# Designing a minibinder around a phenylalanine on a VOC domain

A phenylalanine sits on a β-strand of our target, a VOC domain-containing protein, where both helices of a 67-residue minibinder reach it.

Target sequence: MIGYVTMGTNDLPRAVAFYDALFGAMGGKRFMEHEGVFVAWVTDPKGAGLSVTKPFDGQPATVGNGVMVALDAPNPAEVDRLHALALSLGGTDEGAPGPRGDSFYCAYFRDLDGNKLNFFCFTGG

Starting binder: GIHTMRYSGSLSSKYLKRAFAMGKDNVGGRAEVDGVVDGNTIEVTSESEKAIKIFEKAFNILDEMNQ

Here is the predicted structure of the unmutated complex.
Amino acid sequence: MIGYVTMGTNDLPRAVAFYDALFGAMGGKRFMEHEGVFVAWVTDPKGAGLSVTKPFDGQPATVGNGVMVALDAPNPAEVDRLHALALSLGGTDEGAPGPRGDSFYCAYFRDLDGNKLNFFCFTGG
Amino acid sequence: GIHTMRYSGSLSSKYLKRAFAMGKDNVGGRAEVDGVVDGNTIEVTSESEKAIKIFEKAFNILDEMNQ
């Protein structure tokens, strides 16, 4: 259903360094980039892409209240590892790794521009 | 002048269209780009050689990942 997600940044080099490290640790690659403008990553050529960009209108990026991007991870150990990595890269903890009911294991963070994300995996199967 | 790249490979038209849309959204505001998808091929045209290089690299990376 989702084709791609774009997130705003006020410091493109900083955001790119964060997501290079984070997505690189989960097999992600930059697939599209324009110097000084945006970078986009994928982990699966058939999956949704995620990009960071300077806002099109030239105004400062802001955080959309209630927006959150969920990133698929293969198991709880990877949720733990990737969440810890995000925090070590300067991200903010928004919900420590743990079960969410019987079937999900999740961990929440914010990136350096305040965008909210999680890592999650399905544990019921 | 007009620059062109052509990708033909393993990606189906659905995924070529999605990748093109993402690139057009992020690149097109600075340069006009057009794409024509037919099966497992896409042809991208633009007056911007830089935009064409961006798309060419993107489709090659996606194709390699799909192997």
């Amino acid at each position: 259903m989702i084709g791609y997600v774009t997130m705003g940044t006020n410091d493109l080099p900083r955001a790119v360094a964060f997501y290079d490290a984070l997505f690189g640790a989960m097999g992600g690659k930059r697939f599209m980039e324009h110097e000084g403008v945006f970078v986009a990553w994928v982990t699966d050529p058939k999956g949704a892409g995620l990009s960071v960009t300077k806002p099109f209108d030239g105004q400062p990026a802001t955080v959309g209240n209630g927006v959150m991007v969920a990133l698929d991870a293969p198991n709880p150990a990877e949720v733990d590892r990737l969440h810890a990595l995000a925090l070590s890269l300067g991200g903010t903890d928004e919900g420590a790794p743990g079960p969410r009911g019987d079937s999900f294991y999740c961990a929440y963070f914010r990136d350096l521009d305040g965008n909210k994300l999680n890592f999650f995996c399905f544990t019921g199967g | 002048g007009i620059h062109t790249m052509r990708y033909s490979g393993s990606l189906s038209s659905k995924y070529l269209k999605r990748a093109f849309a993402m690139g057009k959204d992020n690149v097109g505001g600075r340069a006009e780009v057009d794409g024509v998808v037919d099966g497992n091929t896409i042809e991208v045209t633009s007056e911007s050689e830089k935009a064409i290089k961006i798309f060419e690299k993107a489709f090659n990376i996606l194709d390699e990942m799909n192997q």

That residue is the target's Phe31, and the binder meets it with Met22 from helix 1 and Ala58, Ile61 and Leu62 from helix 2. The site extends across neighboring target strands to Tyr4 and Phe38, and into a loop carrying Pro45 and Lys46.

All structures and outcomes here are computed, with no experiment behind them. Each mutant is built on and compared with the baseline, the best design so far, and its replacements carry forward only if it becomes the new baseline.

## Helix 2 and the binder's flanks

Q: What is the expected effect of L11F+K50H on binding?

A: Essentially none, so the baseline stays. In a binder loop, Leu11 only grazes the target's Pro45, whereas Phe11 rests against Pro45 and Lys46. On helix 2, His50 keeps lysine's contact with target His34 and adds a hydrogen bond to it. These extra contacts bring no clear predicted gain.

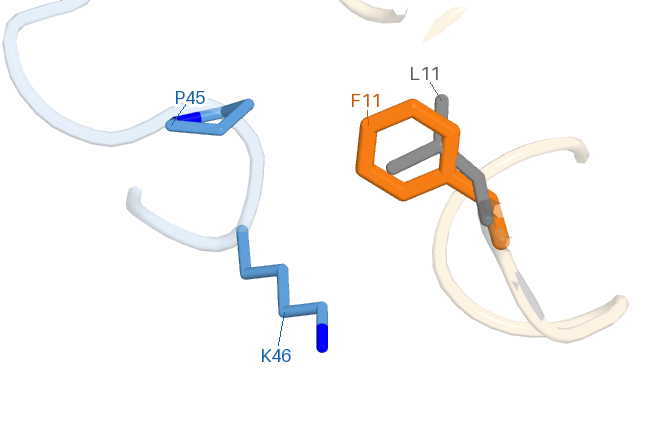
L11F beside target Pro45 and Lys46, with the old side chain in gray, the new one in orange and target residues in blue. In every panel, a dashed line is a polar contact in that particular model; the text follows the consensus of the predictions, so the two can differ.

Q: Would I61E make the binder lose grip on the target?

A: Yes, its grip is predicted to loosen. Ile61 on helix 2 lies against the target's Phe31, and the glutamate mutant cannot be placed with confidence. A carboxylate on a short carbon chain is probably a poor partner for that nonpolar ring.

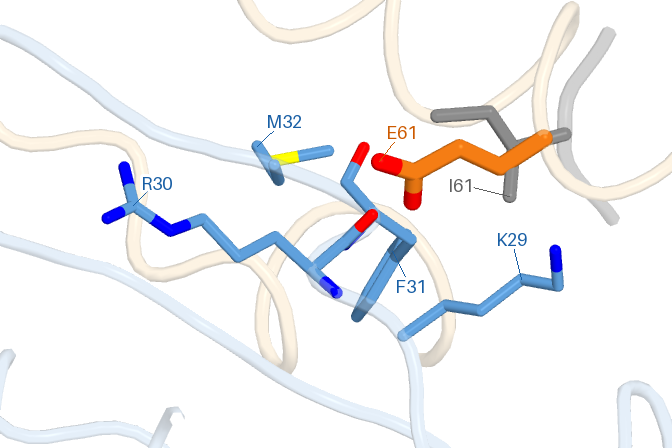
I61E, laid onto the baseline's pose, near target Lys29, Arg30, Phe31 and Met32.

Q: Does L11M+I61H impair binding?

A: Yes, predicted binding is impaired. The replacements alter the binder loop's faint contact with target Pro45 and helix 2's contact with Phe31, and no reliable complex emerges. A rigid, polar histidine may cover Phe31 less well than an aliphatic chain, though Met11 could share the blame.

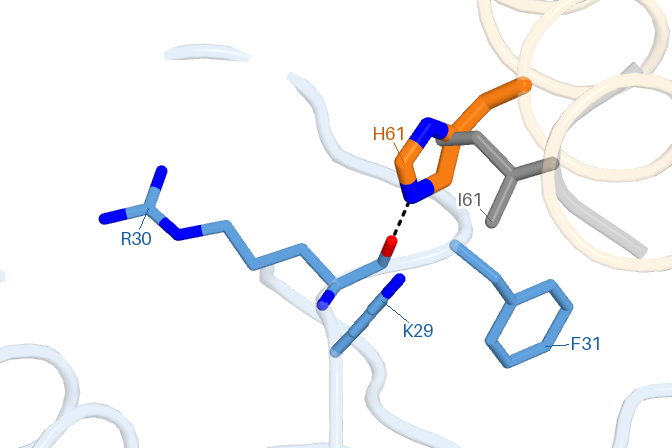
I61H beside target Lys29, Arg30 and Phe31.

Q: Any binding benefit from Y15M+A58L?

A: None, the pair is a predicted liability. In the baseline, Tyr15 on helix 1 leans on target Lys46, while Ala58 on helix 2 fits against Phe31 and Met32. The mutant's placement is uncertain. Where alanine already touches the target, leucine may have too little room.

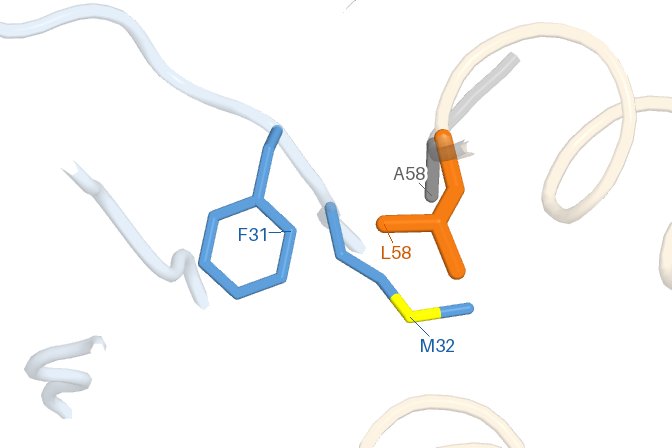
A58L beside target Phe31 and Met32.

Q: Does L11M+M65R make the binder stick better?

A: No, modelled binding gets worse. Binder Leu11 hardly reaches the target, but Met65, near the end of helix 2, nestles among target Lys29, Val42, Thr43 and Pro45. Arginine would bring a positive charge close to Lys29. That is a plausible cause, but there is no dependable structure to check it against.

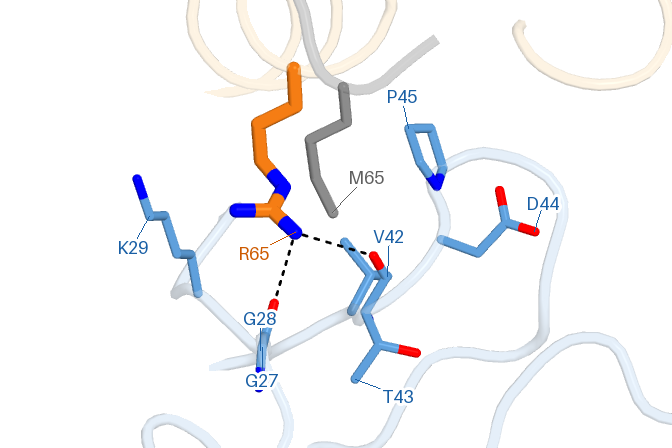
M65R among target Lys29, Val42, Thr43 and Pro45.

Q: What is K50R+L62Q expected to do to binding?

A: It is expected to diminish it. On helix 2, Lys50 contacts target His34, and Leu62 spans Phe31 and Pro45. The mutant has no convincing bound arrangement. Since arginine preserves lysine's charge, suspicion falls more on the polar glutamine between two nonpolar rings.

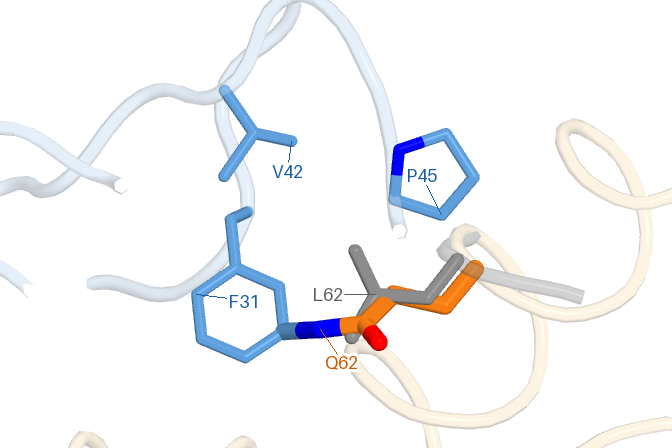
L62Q near target Phe31, Val42 and Pro45.

## Around the target's Pro45 loop

Q: Would the binder lose grip with N66D?

A: No, its predicted grip stays about the same, and the baseline stands. At the tip of helix 2, Asp66 keeps asparagine's contact with target Pro45 and forms a salt bridge to Lys46. Elsewhere, binder Asp25 loses its hydrogen bond to target Tyr4, so gain and loss may cancel.

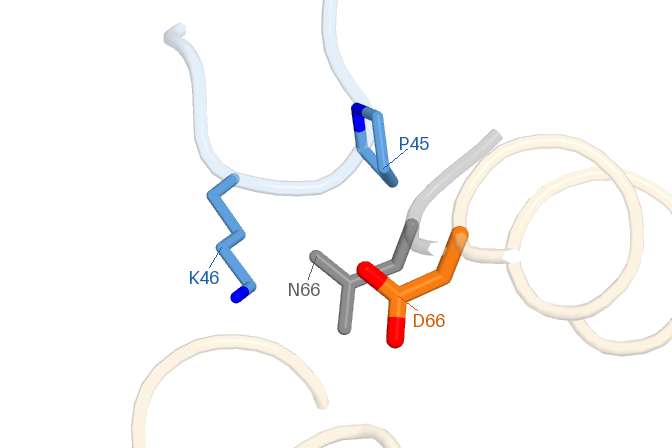
N66D beside target Pro45 and Lys46.

Q: Does Y15D+G28K impair binding?

A: No, it improves predicted binding and becomes the baseline. On helix 1, Asp15 touches target Lys46 as tyrosine did, and its negative charge may suit that neighbor. In a binder loop, Lys28 just brushes target Phe56, where glycine made no lasting contact.

Hydrogen bonds also appear elsewhere, from binder Arg18 to the target's Pro45 backbone, binder Asn26 to target Ser51, and binder Asn66 to target Lys46. The gain may reflect better seating overall, and neither replacement can claim it alone.

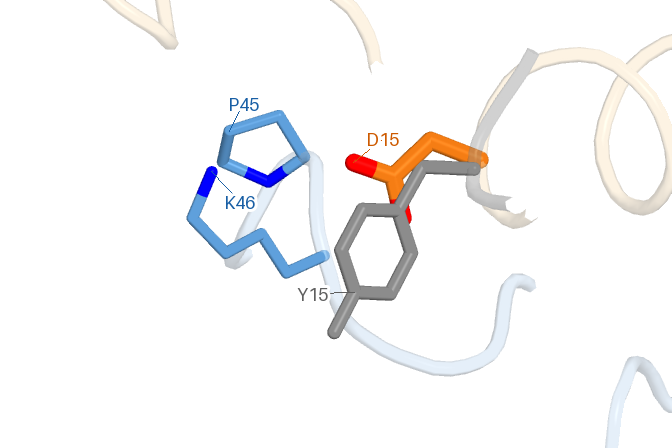
Y15D beside target Pro45 and Lys46.

Q: Is there any benefit from R18E+I54S?

A: None, it is a large predicted liability. Arg18 on helix 1 touches target Gly3 and hydrogen-bonds to the backbone of Pro45, Lys46 and Gly47. Ile54 on helix 2 covers target Met32 and His34. Glutamate cannot donate hydrogen bonds to backbone carbonyls, and serine offers little nonpolar surface, so either could explain why no trustworthy complex is found.

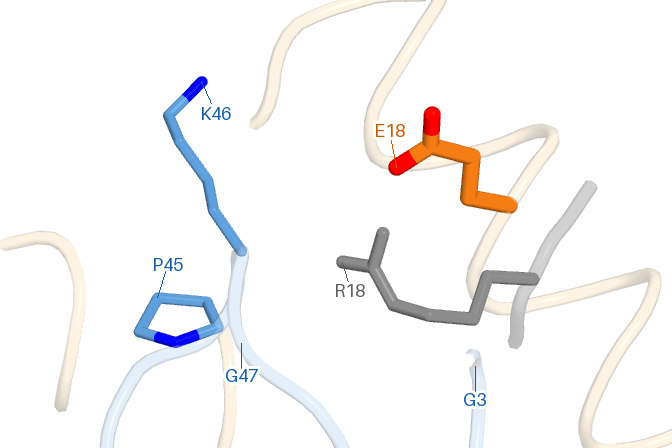
R18E near target Gly3, Pro45, Lys46 and Gly47.

## Where the helices meet Phe31

Q: Does L62W help the binder stick?

A: No, predicted binding is far worse. Binder Leu62 fits against target Phe31 and Pro45, while the tryptophan mutant finds no clear position. Its double ring is probably too bulky for this spot, however well a hydrophobic residue suits the surroundings.

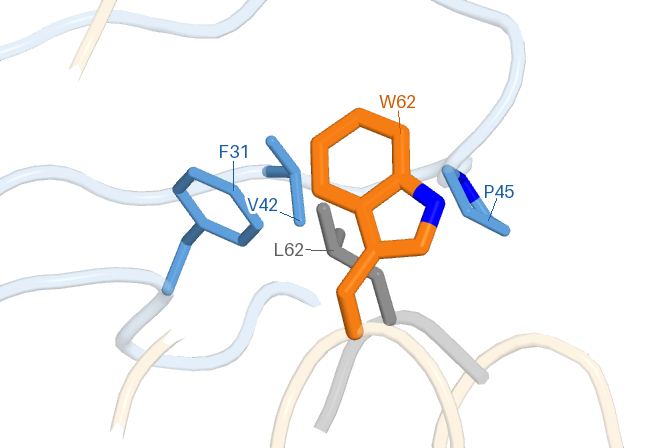
L62W near target Phe31, Val42 and Pro45.

Q: What effect should we expect from A58M+M65Y?

A: Binding is expected to fall sharply. Both replacements add bulk to helix 2, where Ala58 meets target Phe31 and Met32, and Met65 lies between target Lys29 and Pro45. The new contacts cannot be read reliably. Crowding at 58 would fit the earlier leucine mutant, but a stiff tyrosine at 65 could also be responsible.

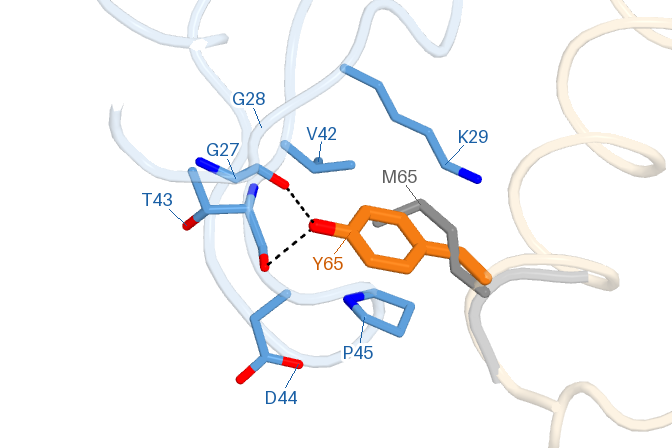
M65Y among target Lys29, Val42, Thr43 and Pro45.

Q: Would A19F+I61K loosen the binder's grip?

A: No, the modelled grip tightens, and both replacements join the baseline. Ala19 on helix 1 scarcely reaches target Phe31 and Met32, whereas Phe19 presses against Phe31, Val42 and Pro45, apparently filling spare hydrophobic space. Binder Lys61 retains isoleucine's contact with Phe31, presumably through its long carbon chain.

Binder Arg18 gains a hydrogen bond to the target's Gly3 backbone. Some packing is lost, from binder Asp15 and Arg18 to target Lys46 and from binder Leu62 to target Pro45. The new ring is a tempting explanation for the gain, but it is not tested alone.

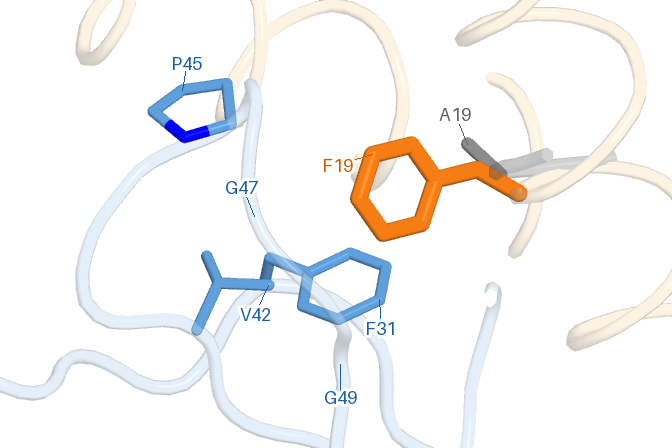
A19F among target Phe31, Val42, Pro45, Gly47 and Gly49.

Q: Is binding impaired by R18K+M22S?

A: Yes, severely so in the prediction. On helix 1, Met22 reaches target Tyr4, Phe31, Ala40, Gly49, Leu50 and Ser51, a surface serine is too small to cover. Lysine keeps the charge of binder Arg18 but lacks the branched head that likely engages the target backbone at Gly3 and Pro45 through Gly47. Either loss could leave the mutant without a well-defined binding mode.

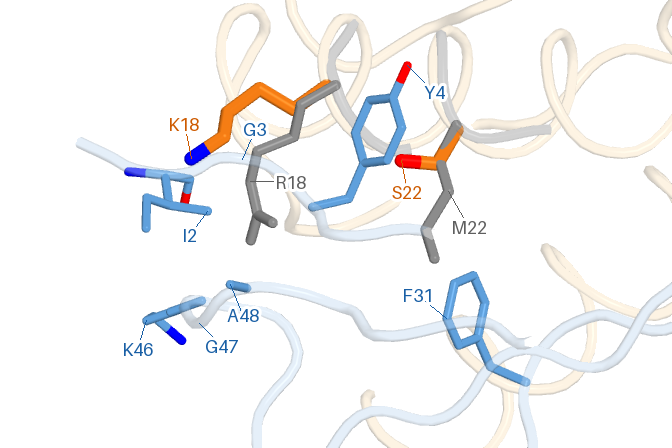
R18K+M22S, laid onto the baseline's pose, near target Gly3, Tyr4, Phe31, Lys46 and Gly47.

Q: Does binding gain anything from D15W+K61W?

A: Nothing, the predicted cost is heavy. Binder Asp15 now only skims target Pro45 and Lys46, while binder Lys61 lies on Phe31. With tryptophans there, the complex is too uncertain to interpret. The result fits a preference for aliphatic chains over rings at 61, although Trp15 may contribute.

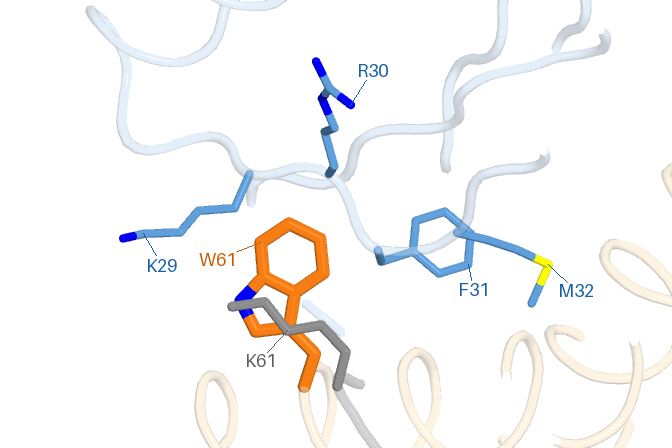
K61W near target Lys29, Arg30, Phe31 and Met32.

## Helix 1 across the target's strands

Q: Does N26L make the binder stick better?

A: Yes, predicted binding improves greatly, making this the baseline. Asn26 on helix 1 touches target Phe38 and hydrogen-bonds to Ser51. Leucine gives up that bond and settles against Thr6, Phe38, Ser51 and Thr53.

The gain comes even though binder Arg18 loses its bonds to the target's Gly3 and Lys46 backbone, and binder Met22 loses touch with target Ala40. Despite its hydroxyl groups, this patch seems to reward a well-shaped nonpolar side chain, perhaps because the threonines also offer methyl groups beside Phe38.

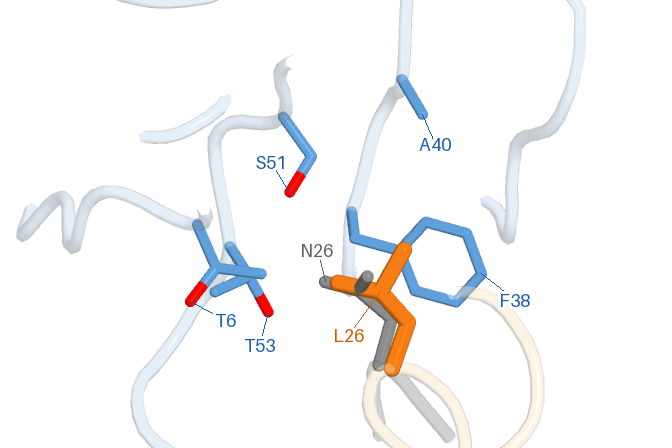
N26L among target Thr6, Phe38, Ala40, Ser51 and Thr53.

Q: How is L26I+K50V expected to affect binding?

A: It is expected to weaken it greatly. Of leucine's target partners, Ile26 keeps only Phe38, and Val50 hardly reaches the His34 that lysine contacted. Binder Met22 and Lys28 also lose target Ser51 and Phe56 respectively, although binder Arg18 regains its bond to Gly3. Isoleucine branches closer to the backbone than leucine, so shape may matter at 26, with the caveat that position 50 changes too.

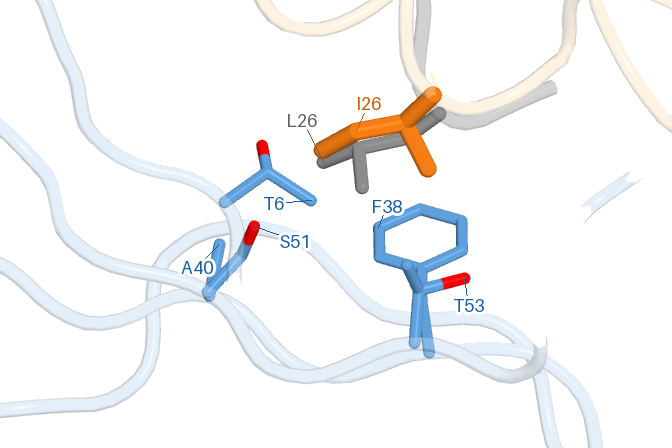
L26I among target Thr6, Phe38, Ala40, Ser51 and Thr53.

Q: Would the binder lose its hold with L26Q+K28D?

A: Yes, its predicted hold is much looser. Gln26 keeps target Thr6 and Phe38 and hydrogen-bonds to Ser51, but loses Thr53. Binder residue 28 leaves target Phe56 for His34 and Val37, making a backbone hydrogen bond to His34. Meanwhile, binder Arg30 loses Val37 and binder Met22 regains target Ala40. The cost may come from burying a polar amide, rearranging the loop's contacts, or both.

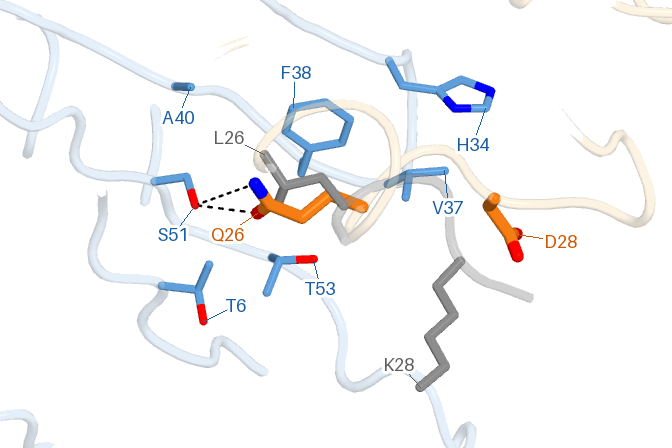
L26Q+K28D near target Thr6, His34, Val37, Phe38, Ser51 and Thr53.

Q: Does M22T+D25M impair binding?

A: Yes, modelled binding is badly impaired. On helix 1, Met22 stretches across target Tyr4, Phe31 and Gly49 through Ser51, while Asp25 touches and hydrogen-bonds to Tyr4. The mutant cannot be positioned reliably. Threonine probably lacks the reach needed at 22, as serine would, and methionine is a poor substitute for aspartate's hydrogen bond.

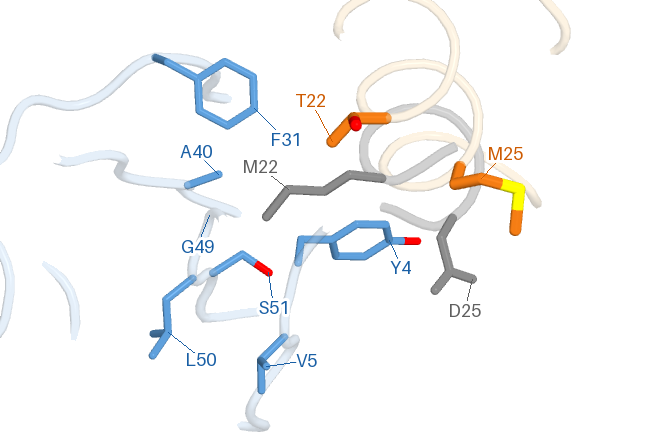
M22T+D25M near target Tyr4, Phe31, Gly49, Leu50 and Ser51.

## The whole interface

The best design carries Y15D+A19F+N26L+G28K+I61K. Its interface is modelled with confidence, and it is predicted to bind far better than the start.

Final binder: GIHTMRYSGSLSSKDLKRFFAMGKDLVKGRAEVDGVVDGNTIEVTSESEKAIKIFEKAFNKLDEMNQ

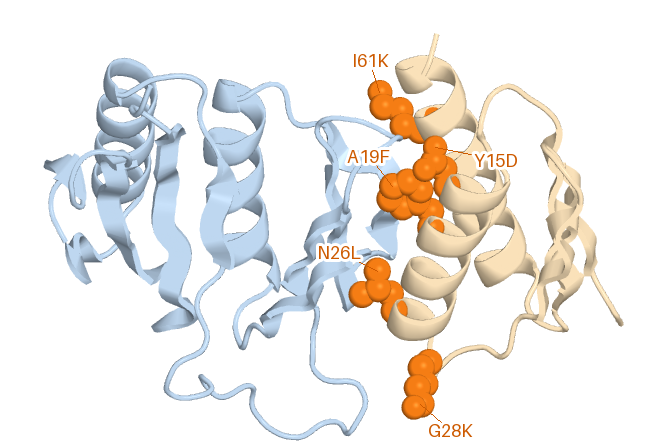
The final complex, with the target in pale blue, the binder in pale orange and side chains that differ from the start as orange spheres.

The predictions favor a closely fitted nonpolar face. The clearest case is leucine at binder position 26, against target Thr6, Phe38, Ser51 and Thr53. Around the target's Phe31, the favored binder has an aromatic ring at 19, a long methionine at 22, a small alanine at 58, an aliphatic stretch at 61 and leucine at 62. Its Ile54 and Met65 extend that face toward target Met32 and Val42. Many of these preferences are inferred from paired replacements.

Polar contacts frame the patch: binder Arg18 bonds to the target's loop backbone, Asp25 to target Tyr4, and Asn66 to target Lys46. Binder Asp15 and Lys28 are favored as a pair at the edges.

The predictions argue directly against glutamate at 61 and tryptophan at 62. More tentatively, they discourage replacing Arg18 or Met65, shortening 22, enlarging 58, or putting isoleucine or glutamine at 26. On this surface, a side chain's fit appears to count for more than added bulk or an extra hydrogen bond.